# Nanobody mutations at the interface with a YhcG N-terminal domain-containing protein

The target was a YhcG N-terminal domain-containing protein from Bacteroides: METVQYDYKQILQRIVAEIKSSRIQVARKITSATMELYWNIGKELSAQHLSKGYGAQVVEMLASDLQKEFPGTTGFSSRNLWEMKRFYERYCGESQKLQQSVAVLPWGHNLLLMSKCKNPEEIYFYATRSTELGWTRDVLLNYIKADAFSTREEQPKLHNFKETLPECLQEQAEEMLKSRYNLEFLGITKPILELELERRLVDKIKTFLLELLCKPLHNISYANKFIMQSDLN

The starting nanobody, numbered sequentially, was: QVQLVESGGGLVQPGGSLRLSCAASGSLEDMYEVGWYRQAPGEQRESVASMRGNGDTEYADSVKGRFTISRDNAKNTVALQMNSLKPEDTAVYYCHASPLEGPDLYDYWGQGTQVTVSS

Co-folded model of the target and the binder:
């Protein structure tokens, strides 16, 4: 007789995997929202036809005024505003596939790609590998320095990373959730971080999560598809 | 710590040319961006030309077509070729580099070299 005797370890493993999957999905949504903000700022700066030289004073004034409007933020420096303009201009004419691949990357990853890579295929390779393999910024930089793109056909296939992938995805999620740019998007600034980081971070993340995860537990179905792909045996 | 040392400044007549060079103690290829700024008396320092690690360049509108930035990775130098010089180009020129670690981190600056365009 098959009484309801569930393998507790299997149930625990499924629940842990669900929690981990939800954490990376939330981290990616915050990151994508931050990248959308930077894209829109860059689009506005591009539409104003700002350039180095004469436009430099305008961007400096804008950075100063943004600091007054949003005290304690550091992501709206003149230098970073120019980088947002470059971000928009670099990718606005590229394929939707490439645009989507960089739109889910943290700002630090995108800065690396804009500085070190030129070829759209190379950027797509590094962007997708960063997302799929859970690369932090430093890991991405190491692969760029090693010119992993040129030897991409000789590299281990994705299934060869199966044992380490969950830990890598957790590390990437932590990097995203602690990103200065993502925290500032959520309204968490340096003075808050010094005094009330965990309280304010938890409260702001709860509010953001409730709005993003107000969708029913159908997002569990998406997470189960991701988990099942990780368990392909 | 990266040290930047400029050379090649001097006095030149309008319409003339100069080539500035910047030698670095650290790898310029590993920088996020390298380039040149200038500061005229009583003015704010402004970007003149820059080059990213991938070789992409940007120029101030006032120097486009007259100035060319280049990098020599073997010599670990960045240069600014300045042609068709005008009195308005008179300034102290600074070599600049920013590290890959992220935006708003420490920048490296040279001590500057004077360029004077006068008849």

All structures and effects on binding were computed by a prediction model, not measured in a laboratory.

## CDR2 and the contacts with target R79

The first mutant was N54→Q + S98→P + D107→N. Binder N54 had hydrogen-bonded to the target backbone at M114, S115 and C117, while binder S98 and D107 engaged target R79. Swapped into the parent (the best design so far), these mutations severely impaired predicted binding. No reliable pose emerged, and the damage could not be assigned to either site.

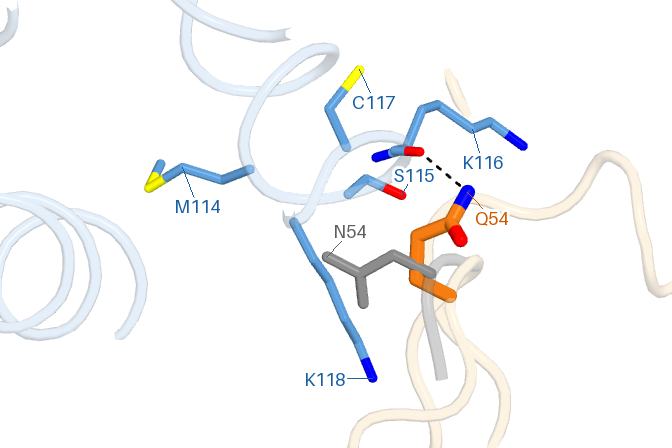
N54→Q beside target M114 to K118, with the old side chain gray, the new one orange and target residues blue. In every panel, a dashed line is a polar contact in that particular model; the discussion ignores those that don't recur across predictions.

In G53→P + N54→T + Y59→H, the first two positions had formed backbone hydrogen bonds with target S115; the third had no stable contact. Computationally, this mutant bound far less favorably than the parent. It could not be placed confidently, perhaps because proline, which restricts the backbone and lacks an amide hydrogen, distorted CDR2.

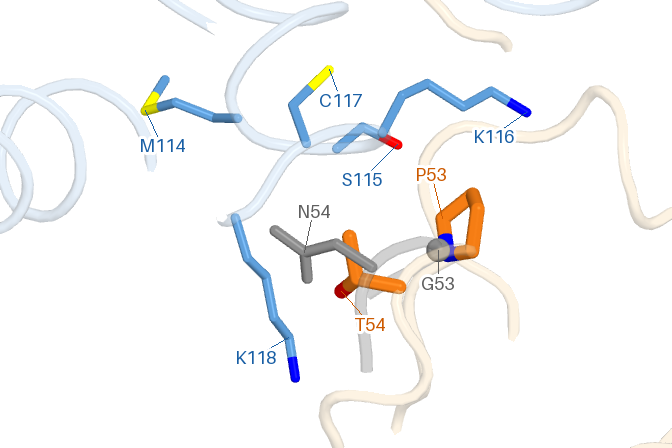
N54→T and G53→P beside target M114 to K118.

G55→Q altered a residue with no persistent target contact. It was predicted to be strongly affinity-reducing. No dependable pose remained to explain this, but glycine may permit a turn that positions its neighbors.

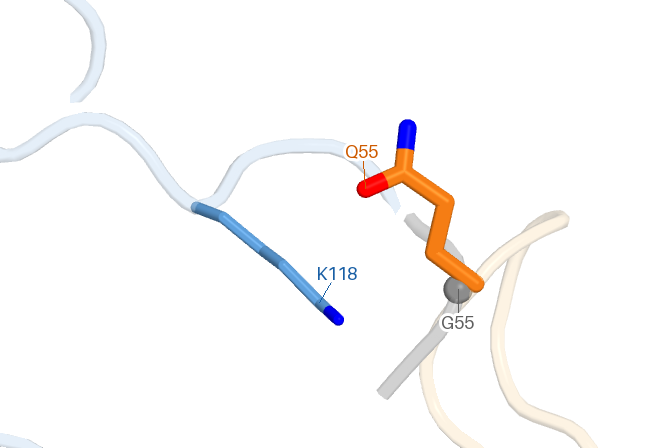
G55→Q near target K118.

## CDR1 and CDR3 around target E83 and L111

Y32→P + R52→Q + S98→H replaced a tyrosine lying against target E83, L111 and S115, an arginine paired with target E83, and a serine bonded to target R79. Judged against the parent, the modelled hold was much looser. Binder H98 still bonded to target R79, but the proline only grazed target S115 and the glutamine formed no salt bridge. Lost packing at position 32 plausibly contributed.

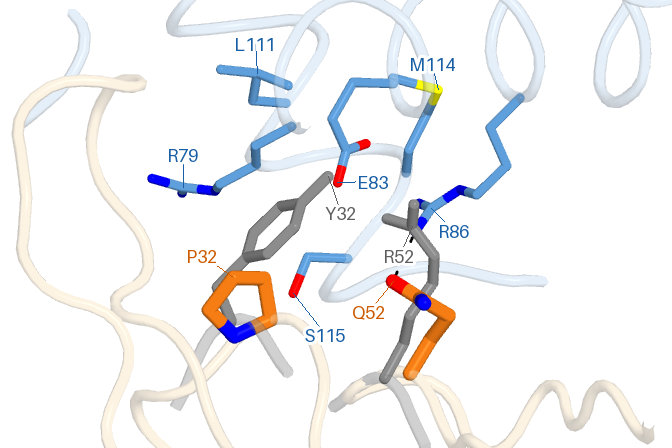
Y32→P and R52→Q with target E83, R86, L111 and S115.

Y32→F + L100→H + D104→T changed the same tyrosine, a leucine resting on target L112, K116 and L141, and an aspartate bound to target S77 and R180. Introduced into the parent, the set impaired predicted binding. The phenylalanine kept the ring's packing without its hydrogen bond to target E83, while binder H100 and T104 made no lasting contacts, suggesting weaker CDR3 anchoring.

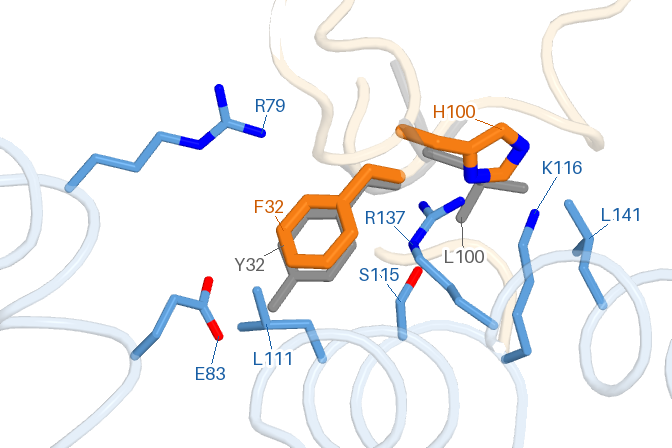
Y32→F and L100→H with target E83, L111, K116 and L141.

R52→L + L100→A + P103→R replaced the arginine paired with target E83, the same leucine, and a proline touching target N80 and L111. Computationally, the mutant bound comparably to the parent. Binder L52 lay against target R86, and the backbones of binder A100 and R103 bonded to target R137 and Y181, respectively. New hydrogen bonds, including others to target R86, S115 and K116, may have offset the losses.

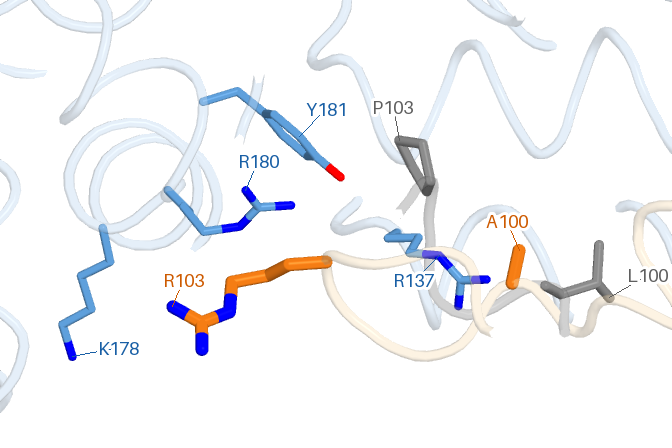
P103→R and L100→A with target R137, R180 and Y181, the old binder overlaid on the new pose.

L100→I alone reshaped the side chain facing target L112, K116 and L141. It was predicted to be affinity-enhancing, and this mutant replaced the starting design as parent. Isoleucine kept those contacts and the backbone bond to target R137, against which binder E101 now packed. Branching nearer the backbone may have seated the loop better.

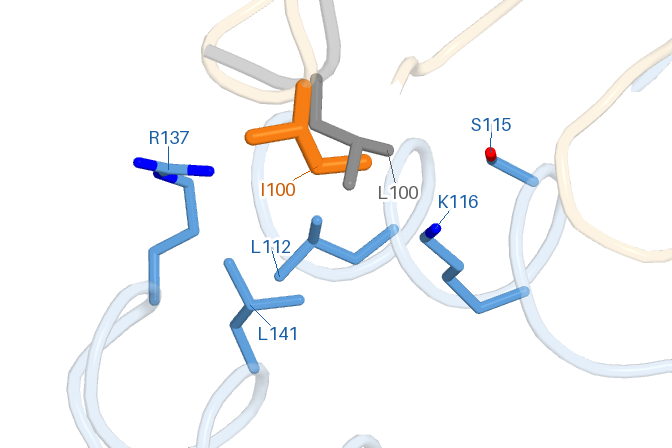
L100→I among target L112, K116, R137 and L141.

Y32→L + E101→A + P103→M removed the tyrosine and proline, both then touching target E83 and L111, and the glutamate beside target R137. The modelled hold was firmer than the parent's, and all three mutations were carried forward. In a shifted pose, binder L32 met target L111, L112 and S115, binder M103 reached target Y38, and the alanine had no stable partner. Improved hydrophobic fit was a plausible cause, though no mutation was isolated.

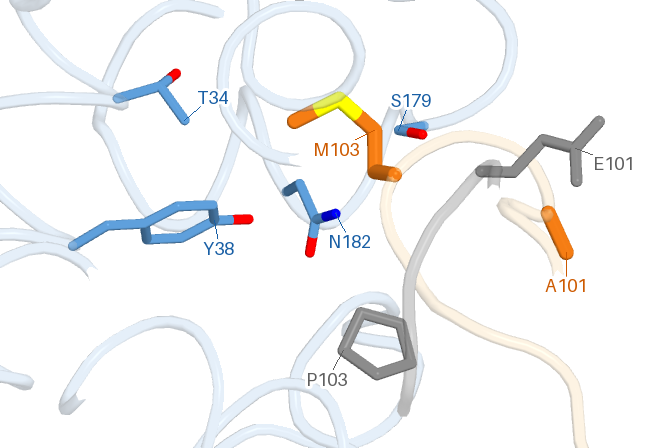
P103→M and E101→A with target T34 and Y38, the old binder overlaid on the new pose.

## CDR3 from target R79 to Y38

L32→F + S98→L + D107→Q changed the new leucine, a serine now only brushing target R79, and an aspartate salt-bridged to that arginine. Swapped into the parent, the mutations sharply impaired predicted binding. The pose moved, binder F32 touched target E83 instead of L112, and binder L98 met target R79 while the glutamine disengaged. Losing an acidic partner for the arginine may have compounded the ring's altered fit.

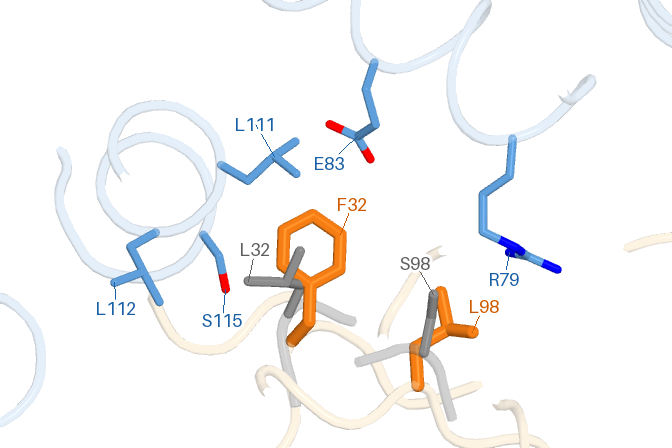
L32→F and S98→L with target R79, E83, L111 and L112.

S98→E + P99→T + D107→Q altered the same two neighbors of target R79 and a proline lacking steady contacts. Computationally, this mutant bound more favorably than the parent and succeeded it. Binder E98 formed a salt bridge with target R79, binder Q107 lay against that arginine, and the threonine stayed unengaged. The relocated charge, a freer backbone, or new packing of binder L105 on target L111 could each have helped.

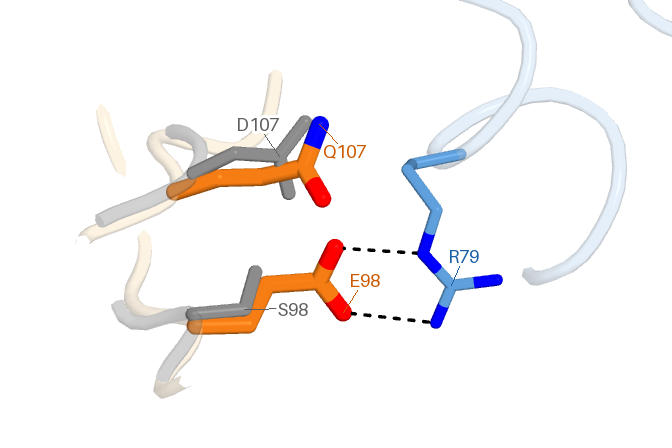
S98→E and D107→Q beside target R79.

L32→F + I100→G + M103→I replaced the leucine on target L111, L112 and S115, the isoleucine on target G108, L111, L112 and R137, and the methionine on target Y38 and W107. The combination was predicted to be strongly affinity-reducing. The phenylalanine kept the leucine's partners, but the glycine lost contact and binder I103 moved to target T74, R180 and Y181 as the pose shifted. CDR3 had probably lost its hydrophobic anchors.

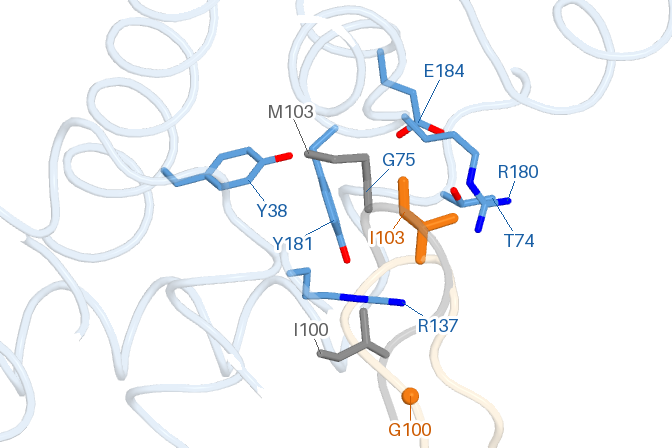
M103→I and I100→G with target Y38, T74, R137, R180 and Y181.

E98→V removed the glutamate paired with target R79. Judged against the parent, which was retained, the modelled hold was neither firmer nor looser. Valine still rested on the arginine, suggesting that packing sufficed here without the salt bridge.

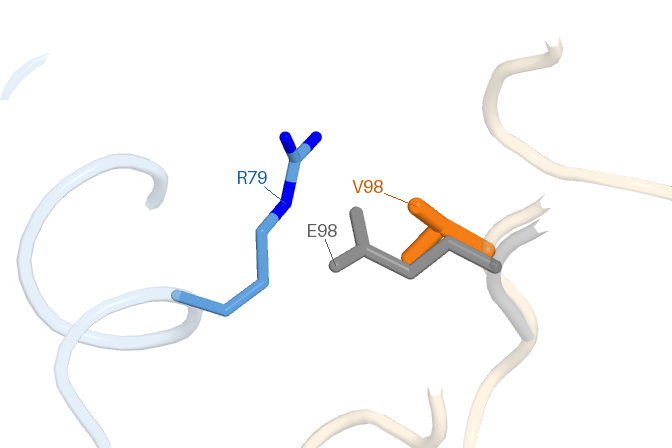
E98→V beside target R79.

## Polar contacts around target S115 and S77

In D30→Y + G53→T + N54→D, the original aspartate had paired with target K145, while the glycine and asparagine bonded to target S115. Placed in the parent, these mutations greatly impaired predicted binding. The tyrosine and threonine hydrogen-bonded to target K145 and S115, respectively, but binder D54 scarcely reached the target, and CDR1 lost backbone bonds to target S115 and K116. A disturbed CDR2 turn may have loosened both loops.

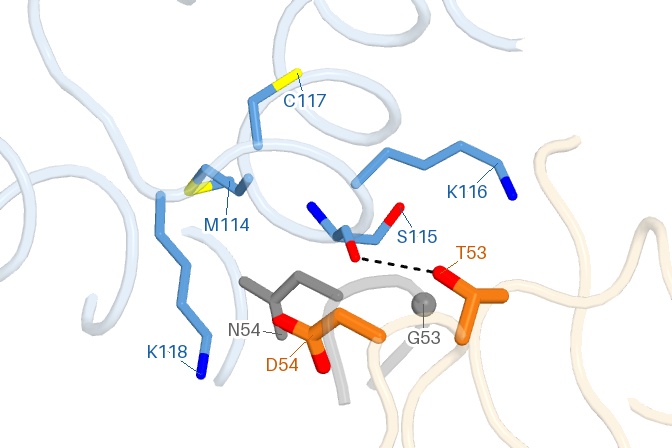
N54→D and G53→T beside target M114 to K118.

E29→D + L32→F + E98→A changed residues contacting target K116, the L111/L112 patch and R79, respectively. Computationally, the mutant bound less favorably than the parent. Binder D29 kept the backbone bond, but the phenylalanine traded target L112 for E83 and the alanine lost target R79. Either packing change could have been responsible.

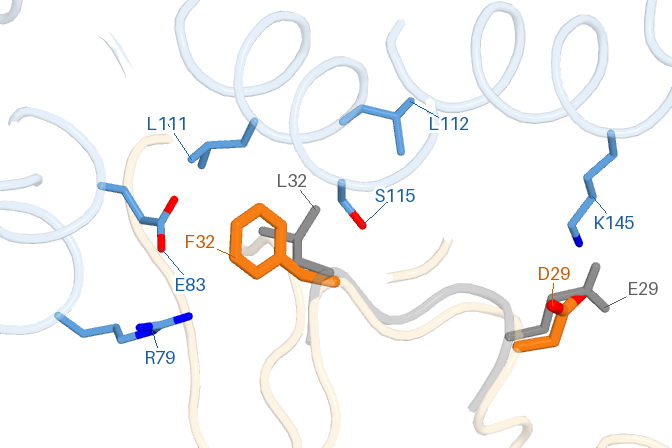
L32→F and E29→D with target E83, L111, L112 and K145.

E29→H + L32→N + D104→L replaced the same CDR1 residues and an aspartate hydrogen-bonded to the target backbone at G75, F76 and S77. The set was predicted to be severely affinity-reducing. No trustworthy pose was obtained, but a polar amide would be expected to suit the leucine patch poorly, and a leucine side chain cannot accept hydrogen bonds.

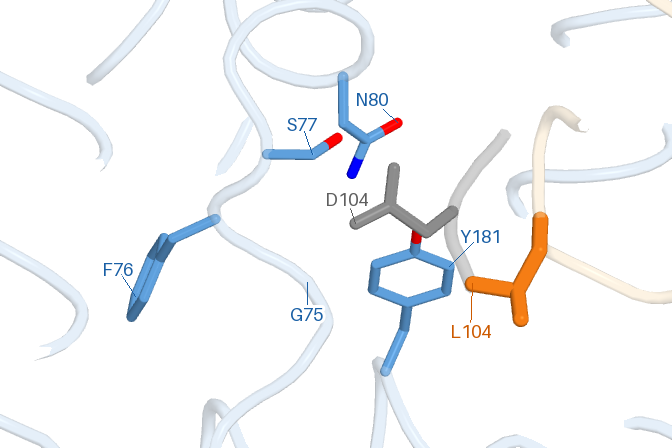
D104→L with target G75, F76, S77 and N80.

## The interface as a whole

The best design carried Y32→L + S98→E + P99→T + L100→I + E101→A + P103→M + D107→Q. It had a confidently modelled interface and was predicted to bind far better than the starting nanobody.

Its sequence was: QVQLVESGGGLVQPGGSLRLSCAASGSLEDMLEVGWYRQAPGEQRESVASMRGNGDTEYADSVKGRFTISRDNAKNTVALQMNSLKPEDTAVYYCHAETIAGMDLYQYWGQGTQVTVSS

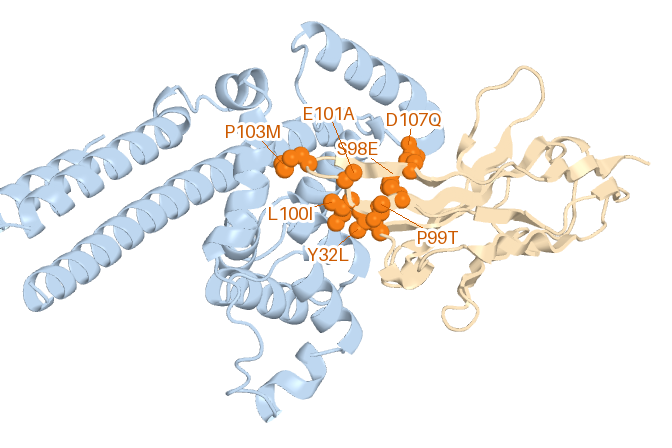
The final complex, with the target pale blue, the binder pale orange and side chains differing from the start as orange spheres.

The predictions favored aliphatic side chains against target L111 and L112, namely leucine at binder position 32 and isoleucine at 100, with methionine at 103 reaching target Y38 and W107. Of these, only the isoleucine's benefit was isolated. At binder position 98, either glutamate or valine served against target R79. Around this core, the favored designs kept binder G53, N54 and G55 by the target's S115 to K118 segment, and binder D104 against the target's G75 to S77 loop.

The predictions argued against changing that CDR2 turn, most directly at position 55. They also disfavored mutants that replaced binder D104, put glycine or histidine at 100, or put proline, asparagine or phenylalanine at 32, although those mutations appeared only in combination with others.